Client: My target is a rhodanese-like domain-containing protein from Sporocytophaga, possibly just one domain, and my binder is a nanobody.

Target: MKLYLLFAFCLLTTTLFAQQPSPSGNANQDYKKLVQQLKKGEVYLIDVRTPEEYNEGNLEYSQNIDYKGGNFNDNLNKLDKKKPVYVYCRSGNRSGKSLDSLKALGFSKYYNIGGFENLKAEGMPVKKQ

Starting nanobody: QVKLQQSGGGLVQPGGSLRLSCAASESKSHYIGQGWYRQAPGNQRELVATIFNDDDIAYADSVKGRFTISRDNAKNTVYLQMNNLEPGDTAVYYCNLLSRISDFNYEDYWGQGTQVTVSS

This is the structural model for those sequences.
Amino acid sequence: MKLYLLFAFCLLTTTLFAQQPSPSGNANQDYKKLVQQLKKGEVYLIDVRTPEEYNEGNLEYSQNIDYKGGNFNDNLNKLDKKKPVYVYCRSGNRSGKSLDSLKALGFSKYYNIGGFENLKAEGMPVKKQ
Amino acid sequence: QVKLQQSGGGLVQPGGSLRLSCAASESKSHYIGQGWYRQAPGNQRELVATIFNDDDIAYADSVKGRFTISRDNAKNTVYLQMNNLEPGDTAVYYCNLLSRISDFNYEDYWGQGTQVTVSS
Repeated sequence: MKLYLLFAFCLLTTTLFAQQPSPSGNANQDYKKLVQQLKKGEVYLIDVRTPEEYNEGNLEYSQNIDYKGGNFNDNLNKLDKKKPVYVYCRSGNRSGKSLDSLKALGFSKYYNIGGFENLKAEGMPVKKQ
Repeated sequence: QVKLQQSGGGLVQPGGSLRLSCAASESKSHYIGQGWYRQAPGNQRELVATIFNDDDIAYADSVKGRFTISRDNAKNTVYLQMNNLEPGDTAVYYCNLLSRISDFNYEDYWGQGTQVTVSS
């Protein structure tokens, strides 16, 4: 009886880790694999910067959902919660804060992959600069 | 350490209404949000509605326009008003409170569950 209650609590944490080697919150990046999954539509890449920042240059295959926009949580909530979500911003700060929303909205696989310039420098494909 | 006490629920005919309550044992400014999930037999638990600490609200598409989440901070209680209930709303409803332990670690608190049954 008590073990099932502990299992329910532990199962929530276990299911968060069971399907990907990367931990929630901070991902070890395999950018080649990520790009292949993005090309196949198997995962989301979300740019939480402002539309102005996004339009000046963004990662290929990304969608813009502005963290500072008035509809941030509602826009996230429209995403398919069965798909992993990779989040980036300018420096990693807004994308880190976005994990609270993803967790509260019931996503099980979500990752902060940091800032745009670092991701570009590490070889993620970029769309228009 | 936070305890969530649920009340409400029960049997109702299609088109009826129910109100769920979820009282937390302490007020929490460090909590991220509070809401409801539901689970029908054989299905995964799914989000119904969440109200965040900043009063932003998210609803599952299937309940928009029929369900309303609200908060009474004086009573540390979150409510779910469920109108125009359908048989597809039949499930065990669990309230959830999410807190941050550290920058990337979270703890979920769950209520005991409340059965909602919608049948003709």

How does it sit?

Consultant: Structures and outcomes here are all computed, so every statement about binding is a prediction, not a measurement. Numbering is sequential along each chain, with no antibody scheme.

The nanobody lies against a helical face. Its L47, F52 and L98 cover the target's A104 and L105 between them, while its CDR2 reaches the target's N73 and N77. From CDR3, R100 and D108 form salt bridges with the target's D100 and K103, respectively. This design is our initial reference, the best so far, on which each candidate is built.

Client: What does the replacement Y59I do in CDR2?

Consultant: Y59 hydrogen-bonds through its backbone to the target's N77. Predicted binding is essentially unchanged, so the reference stays. The isoleucine backbone bonds to the target's D74 instead, perhaps an even trade.

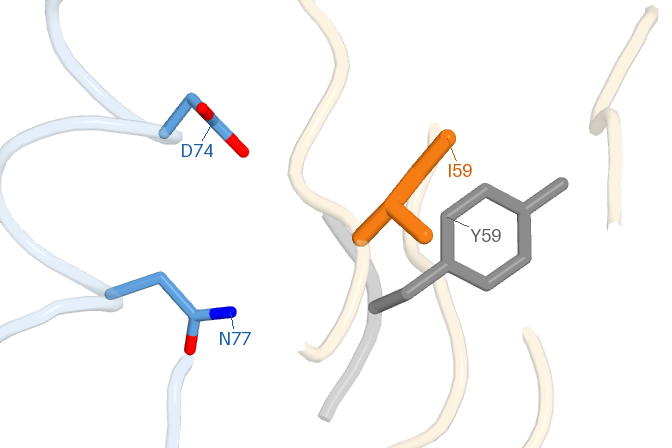
Y59I with the target's D74 and N77, showing the old side chain in gray, the new in orange and target residues in blue. Only one of the repeated predictions is pictured each time, with dashes for its possible hydrogen bonds; some don't hold up in repeat predictions, and the text doesn't count them.

Client: And Y59F?

Consultant: Starting from the same bond to N77, this scores below the reference. That bond survives and the binder's F52 gains the target's S101, but its A58 loses packing on N77. Why removing a hydroxyl should matter is unclear.

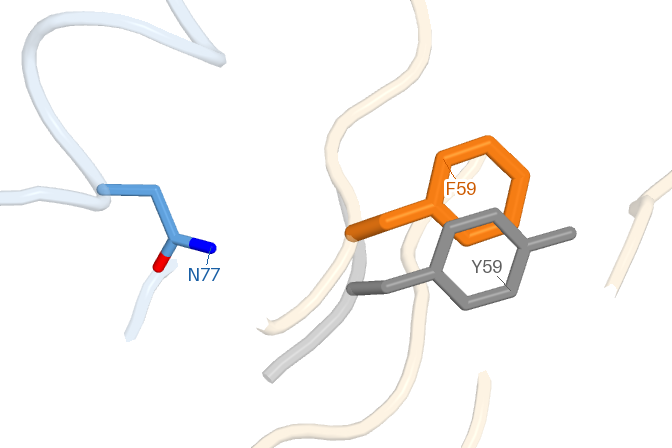
Y59F beside the target's N77.

Client: What about F104G in CDR3?

Consultant: F104 rests on the target's L99. The modelled interface improves, and this candidate becomes the reference. Glycine hardly reaches L99, but the binder's Y106 now packs there. Removing the ring may let the loop settle, outweighing some lost contacts, including the salt bridge from the binder's K64 to the target's D74.

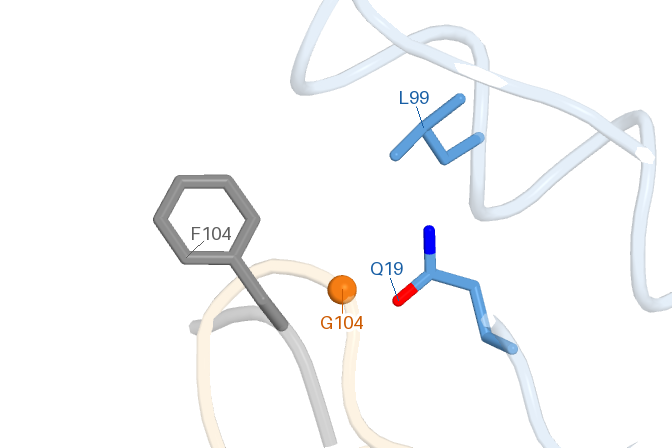
F104G with the target's Q19 and L99, the old binder laid onto the new pose.

Client: Next door, N105V?

Consultant: The binder's N105 has no steady target contact. The replacement is predicted to be neutral and is not kept. Valine finds no partner either, which probably explains it.

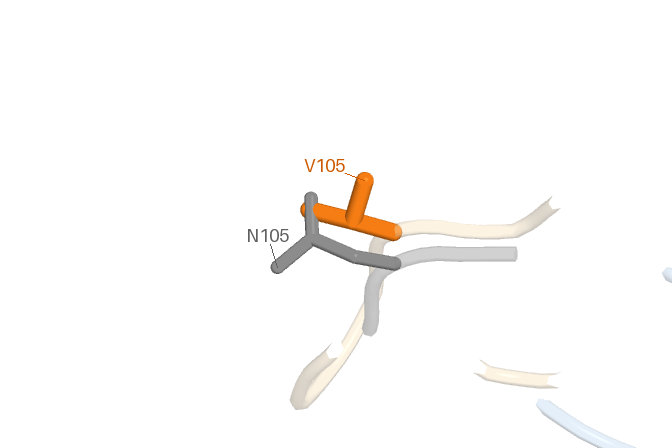
N105V, with no target residue close enough to draw.

Client: How does D108K fare?

Consultant: D108 pairs with the target's K103. Predicted binding is sharply reduced. The new lysine makes no lasting contact, and the binder's Y106 loses its hold on the target's L99 and the backbone of D100. An attraction has likely become a repulsion, which gains by the binder's Y37 and D56 do not offset.

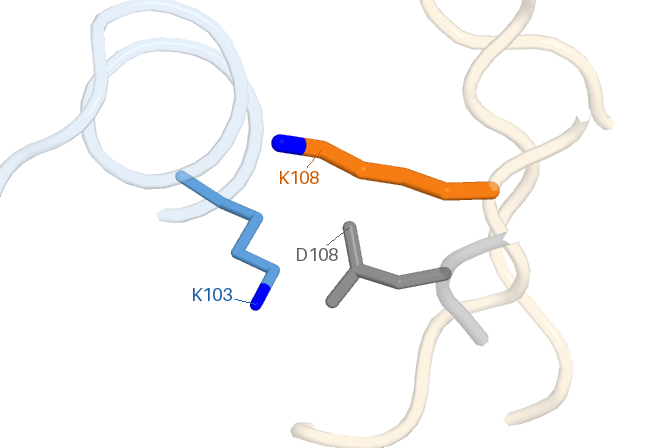
D108K beside the target's K103.

Client: And D103E?

Consultant: The binder's D103 makes no consistent contact with the target. This candidate is superior by the score and becomes the reference, carrying F104G along. Glutamate packs on the target's G96 and hydrogen-bonds to N112 on a strand. Its extra methylene apparently supplies the reach that aspartate lacks.

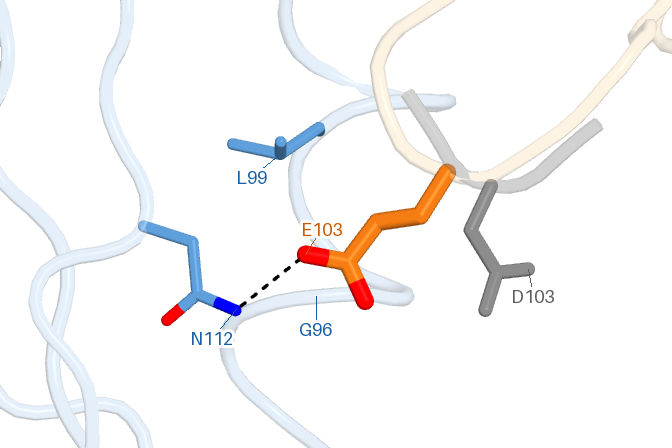
D103E with the target's G96, L99 and N112.

Client: What does Y59I do on this background?

Consultant: Y59 still bonds to the target's N77 through its backbone. This time the modelled interface deteriorates. Isoleucine keeps that bond, so the contacts offer no explanation, but a replacement's effect can evidently depend on its background.

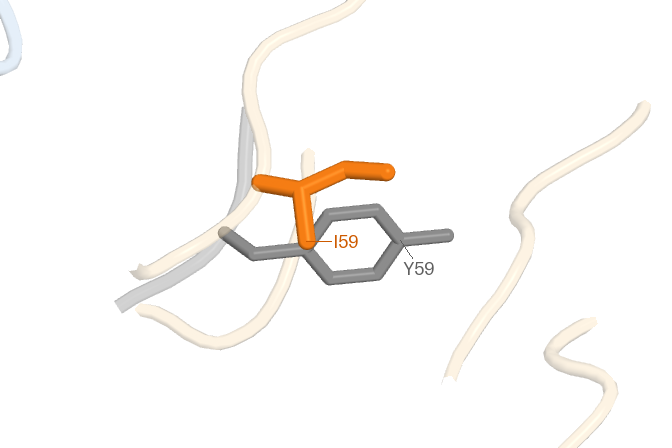
Y59I, with no target residue drawn.

Client: What about E103L?

Consultant: E103 touches the target's G96 and N112. The replacement is predicted to be strongly deleterious, and no reliable pose emerges. Leucine's side chain cannot hydrogen-bond to N112, so the position seems to need polarity as well as length.

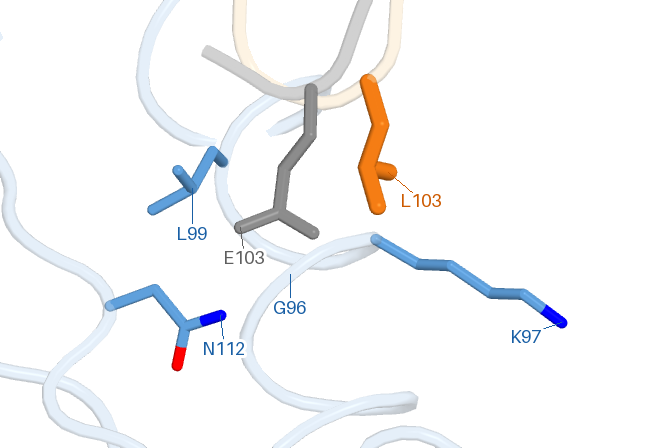
E103L laid onto the earlier design's pose, with the target's G96, K97, L99 and N112.

Client: And R100K?

Consultant: The binder's R100 forms a salt bridge with the target's D100. The candidate scores level with the reference, so arginine stays. Lysine preserves the bridge and packs on D100, suggesting that either positive side chain serves.

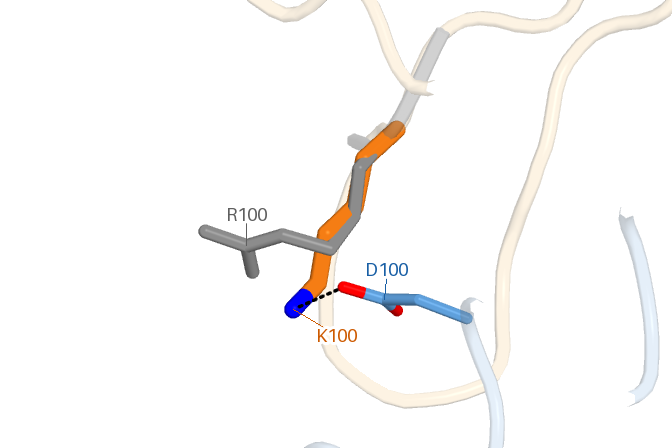
R100K beside the target's D100.

Client: What happens with F52W in CDR2?

Consultant: F52 lies against the target's N73, A104 and L105. Predicted binding is greatly reduced, and the nanobody cannot be placed with confidence. The larger indole may simply not fit among those residues.

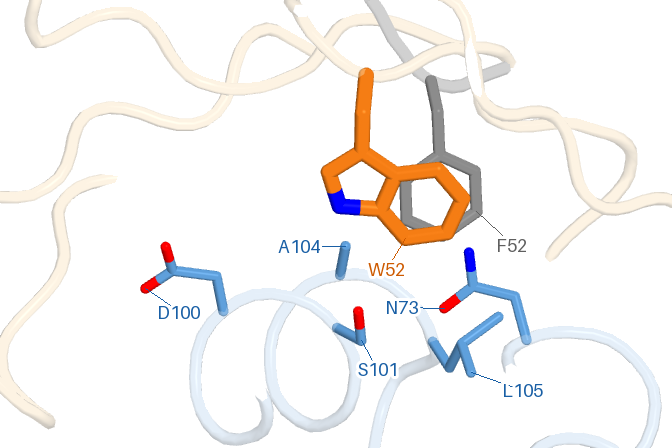
F52W with the target's N73, D100, S101, A104 and L105.

Client: And Y106N?

Consultant: The binder's Y106 packs on the target's D100, K103 and Y110, and hydrogen-bonds to D100 and to the backbone of L99 and D100. The modelled interface deteriorates severely. Asparagine holds no steady contact, the pose shifts, and the binder's R100 and E103 lose their partners. The tyrosine probably anchors the whole loop.

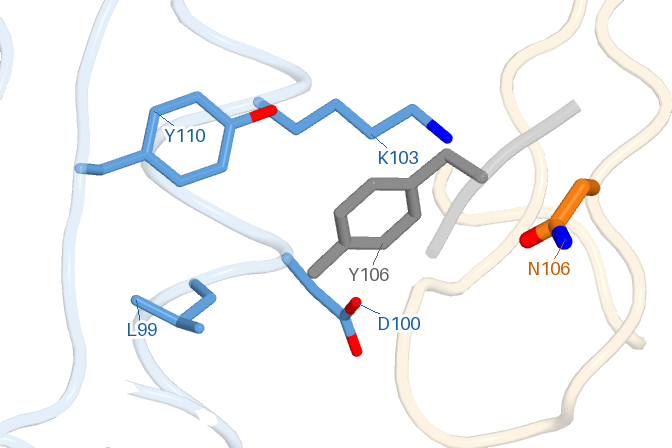
Y106N with the target's L99, D100, K103 and Y110.

Client: What about I32V in CDR1?

Consultant: I32 packs on the target's D100. Predicted binding is about the same, and the reference stands. Valine makes the same contact, so the extra carbon looks dispensable.

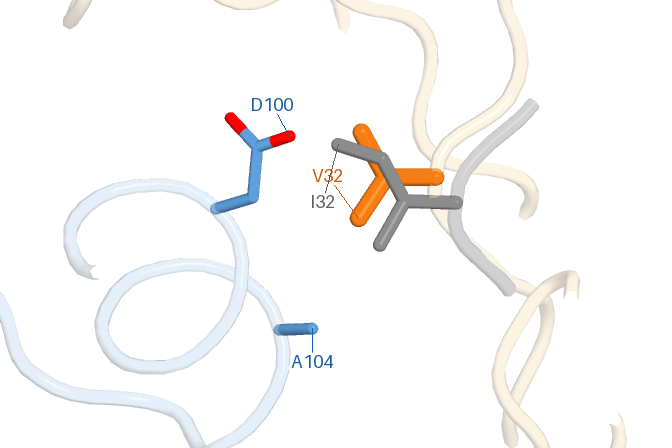
I32V with the target's D100 and A104.

Client: How about A58V in CDR2?

Consultant: A58 only grazes the target's N77 and L105. The replacement is predicted to be neutral and is left out. Valine packs on both, plus the target's N73 and D74, and the binder's Y37 bonds to the target's A104 backbone. More contact need not mean a better score, and why it does not help here is unclear.

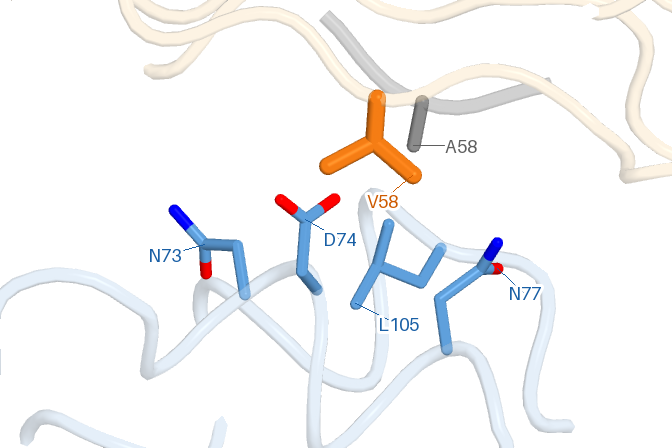
A58V with the target's N73, D74, N77 and L105.

Client: And Q34M in CDR1?

Consultant: Q34 has no regular partner on the target. The candidate scores on a par with the reference, which stays. Methionine does not engage the target either, presumably leaving the interface much as it is.

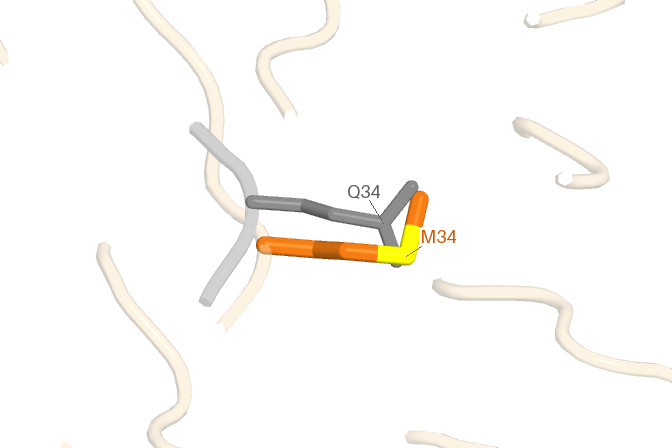
Q34M, with no target residue near enough to show.

Client: What does G104M do?

Consultant: The binder's G104 just brushes the target's L99. This candidate is far inferior by the score. Methionine packs on L99, but the binder's E103 loses the target's G96, and its Y106 loses the target's Y110. Together with the phenylalanine result, this suggests that bulk here keeps neighbouring residues from seating.

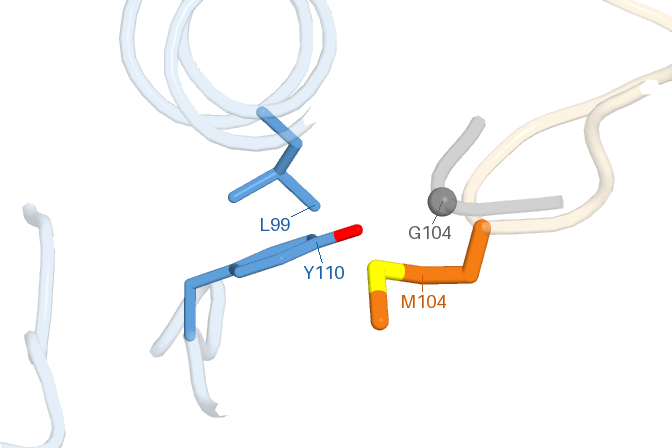
G104M with the target's L99 and Y110.

Client: And F52A?

Consultant: This removes the ring lying on the target's N73, A104 and L105. Predicted binding is reduced. Alanine scarcely reaches N73, and the binder's D56 moves its hydrogen bond to that residue's backbone. Phenylalanine seems to fill a space that alanine leaves empty and tryptophan overfills.

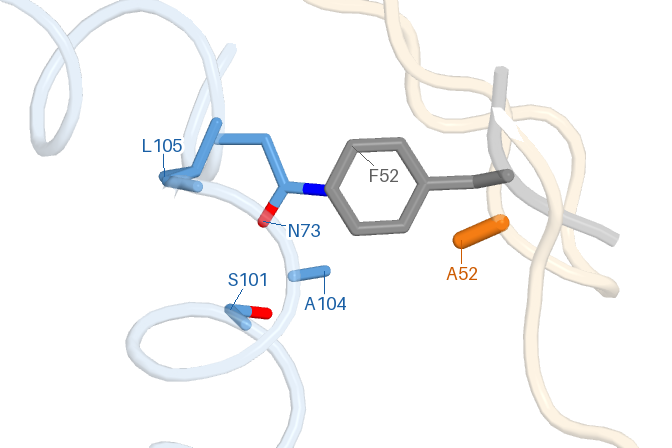
F52A with the target's N73, S101, A104 and L105.

Client: What about T50Y in CDR2?

Consultant: T50 lightly touches the target's A104 and L105. The modelled interface is no better or worse, so threonine stays. Tyrosine packs on A104, and the binder's Y37 bonds to the backbone of the target's A104 and G106. There appears to be room, though the contacts do not reveal why filling it brings no gain.

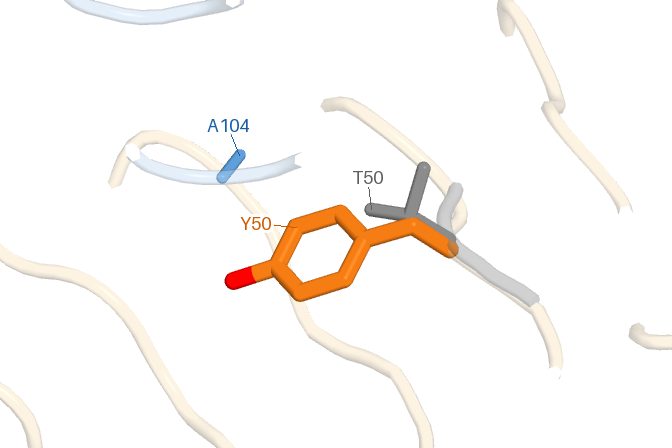
T50Y with the target's A104, the old binder laid onto the new pose.

Client: Which design is best overall?

Consultant: The one carrying F104G and D103E. It scores far above the start, with a confidently predicted interface.

Its sequence: QVKLQQSGGGLVQPGGSLRLSCAASESKSHYIGQGWYRQAPGNQRELVATIFNDDDIAYADSVKGRFTISRDNAKNTVYLQMNNLEPGDTAVYYCNLLSRISEGNYEDYWGQGTQVTVSS

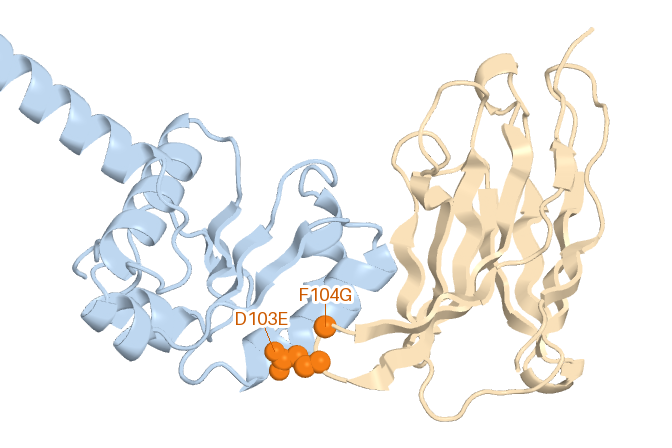
The final complex, with the target pale blue, the binder pale orange and side chains that differ from the start as orange spheres.

Client: So what does this target want from a binder?

Consultant: The predictions favor a CDR3 built around Y106, whose ring and hydroxyl suit the target's surface around L99, D100, K103 and Y110. They favor matching charges beside it: an acid at binder position 108 for the target's K103, and arginine or lysine at 100 for the target's D100. Binder position 103 does best with glutamate, long and polar enough for the target's N112, and 104 with glycine.

In CDR2, they favor phenylalanine at 52 against the target's N73, A104 and L105, and keeping tyrosine at 59. Binder positions 32, 34, 50, 58 and 105 tolerate the replacements tried, without predicted gain. The things to avoid in the binder are bulk at 104, a positive charge at 108, leucine at 103, a much larger or smaller side chain at 52, and losing the tyrosine at 106.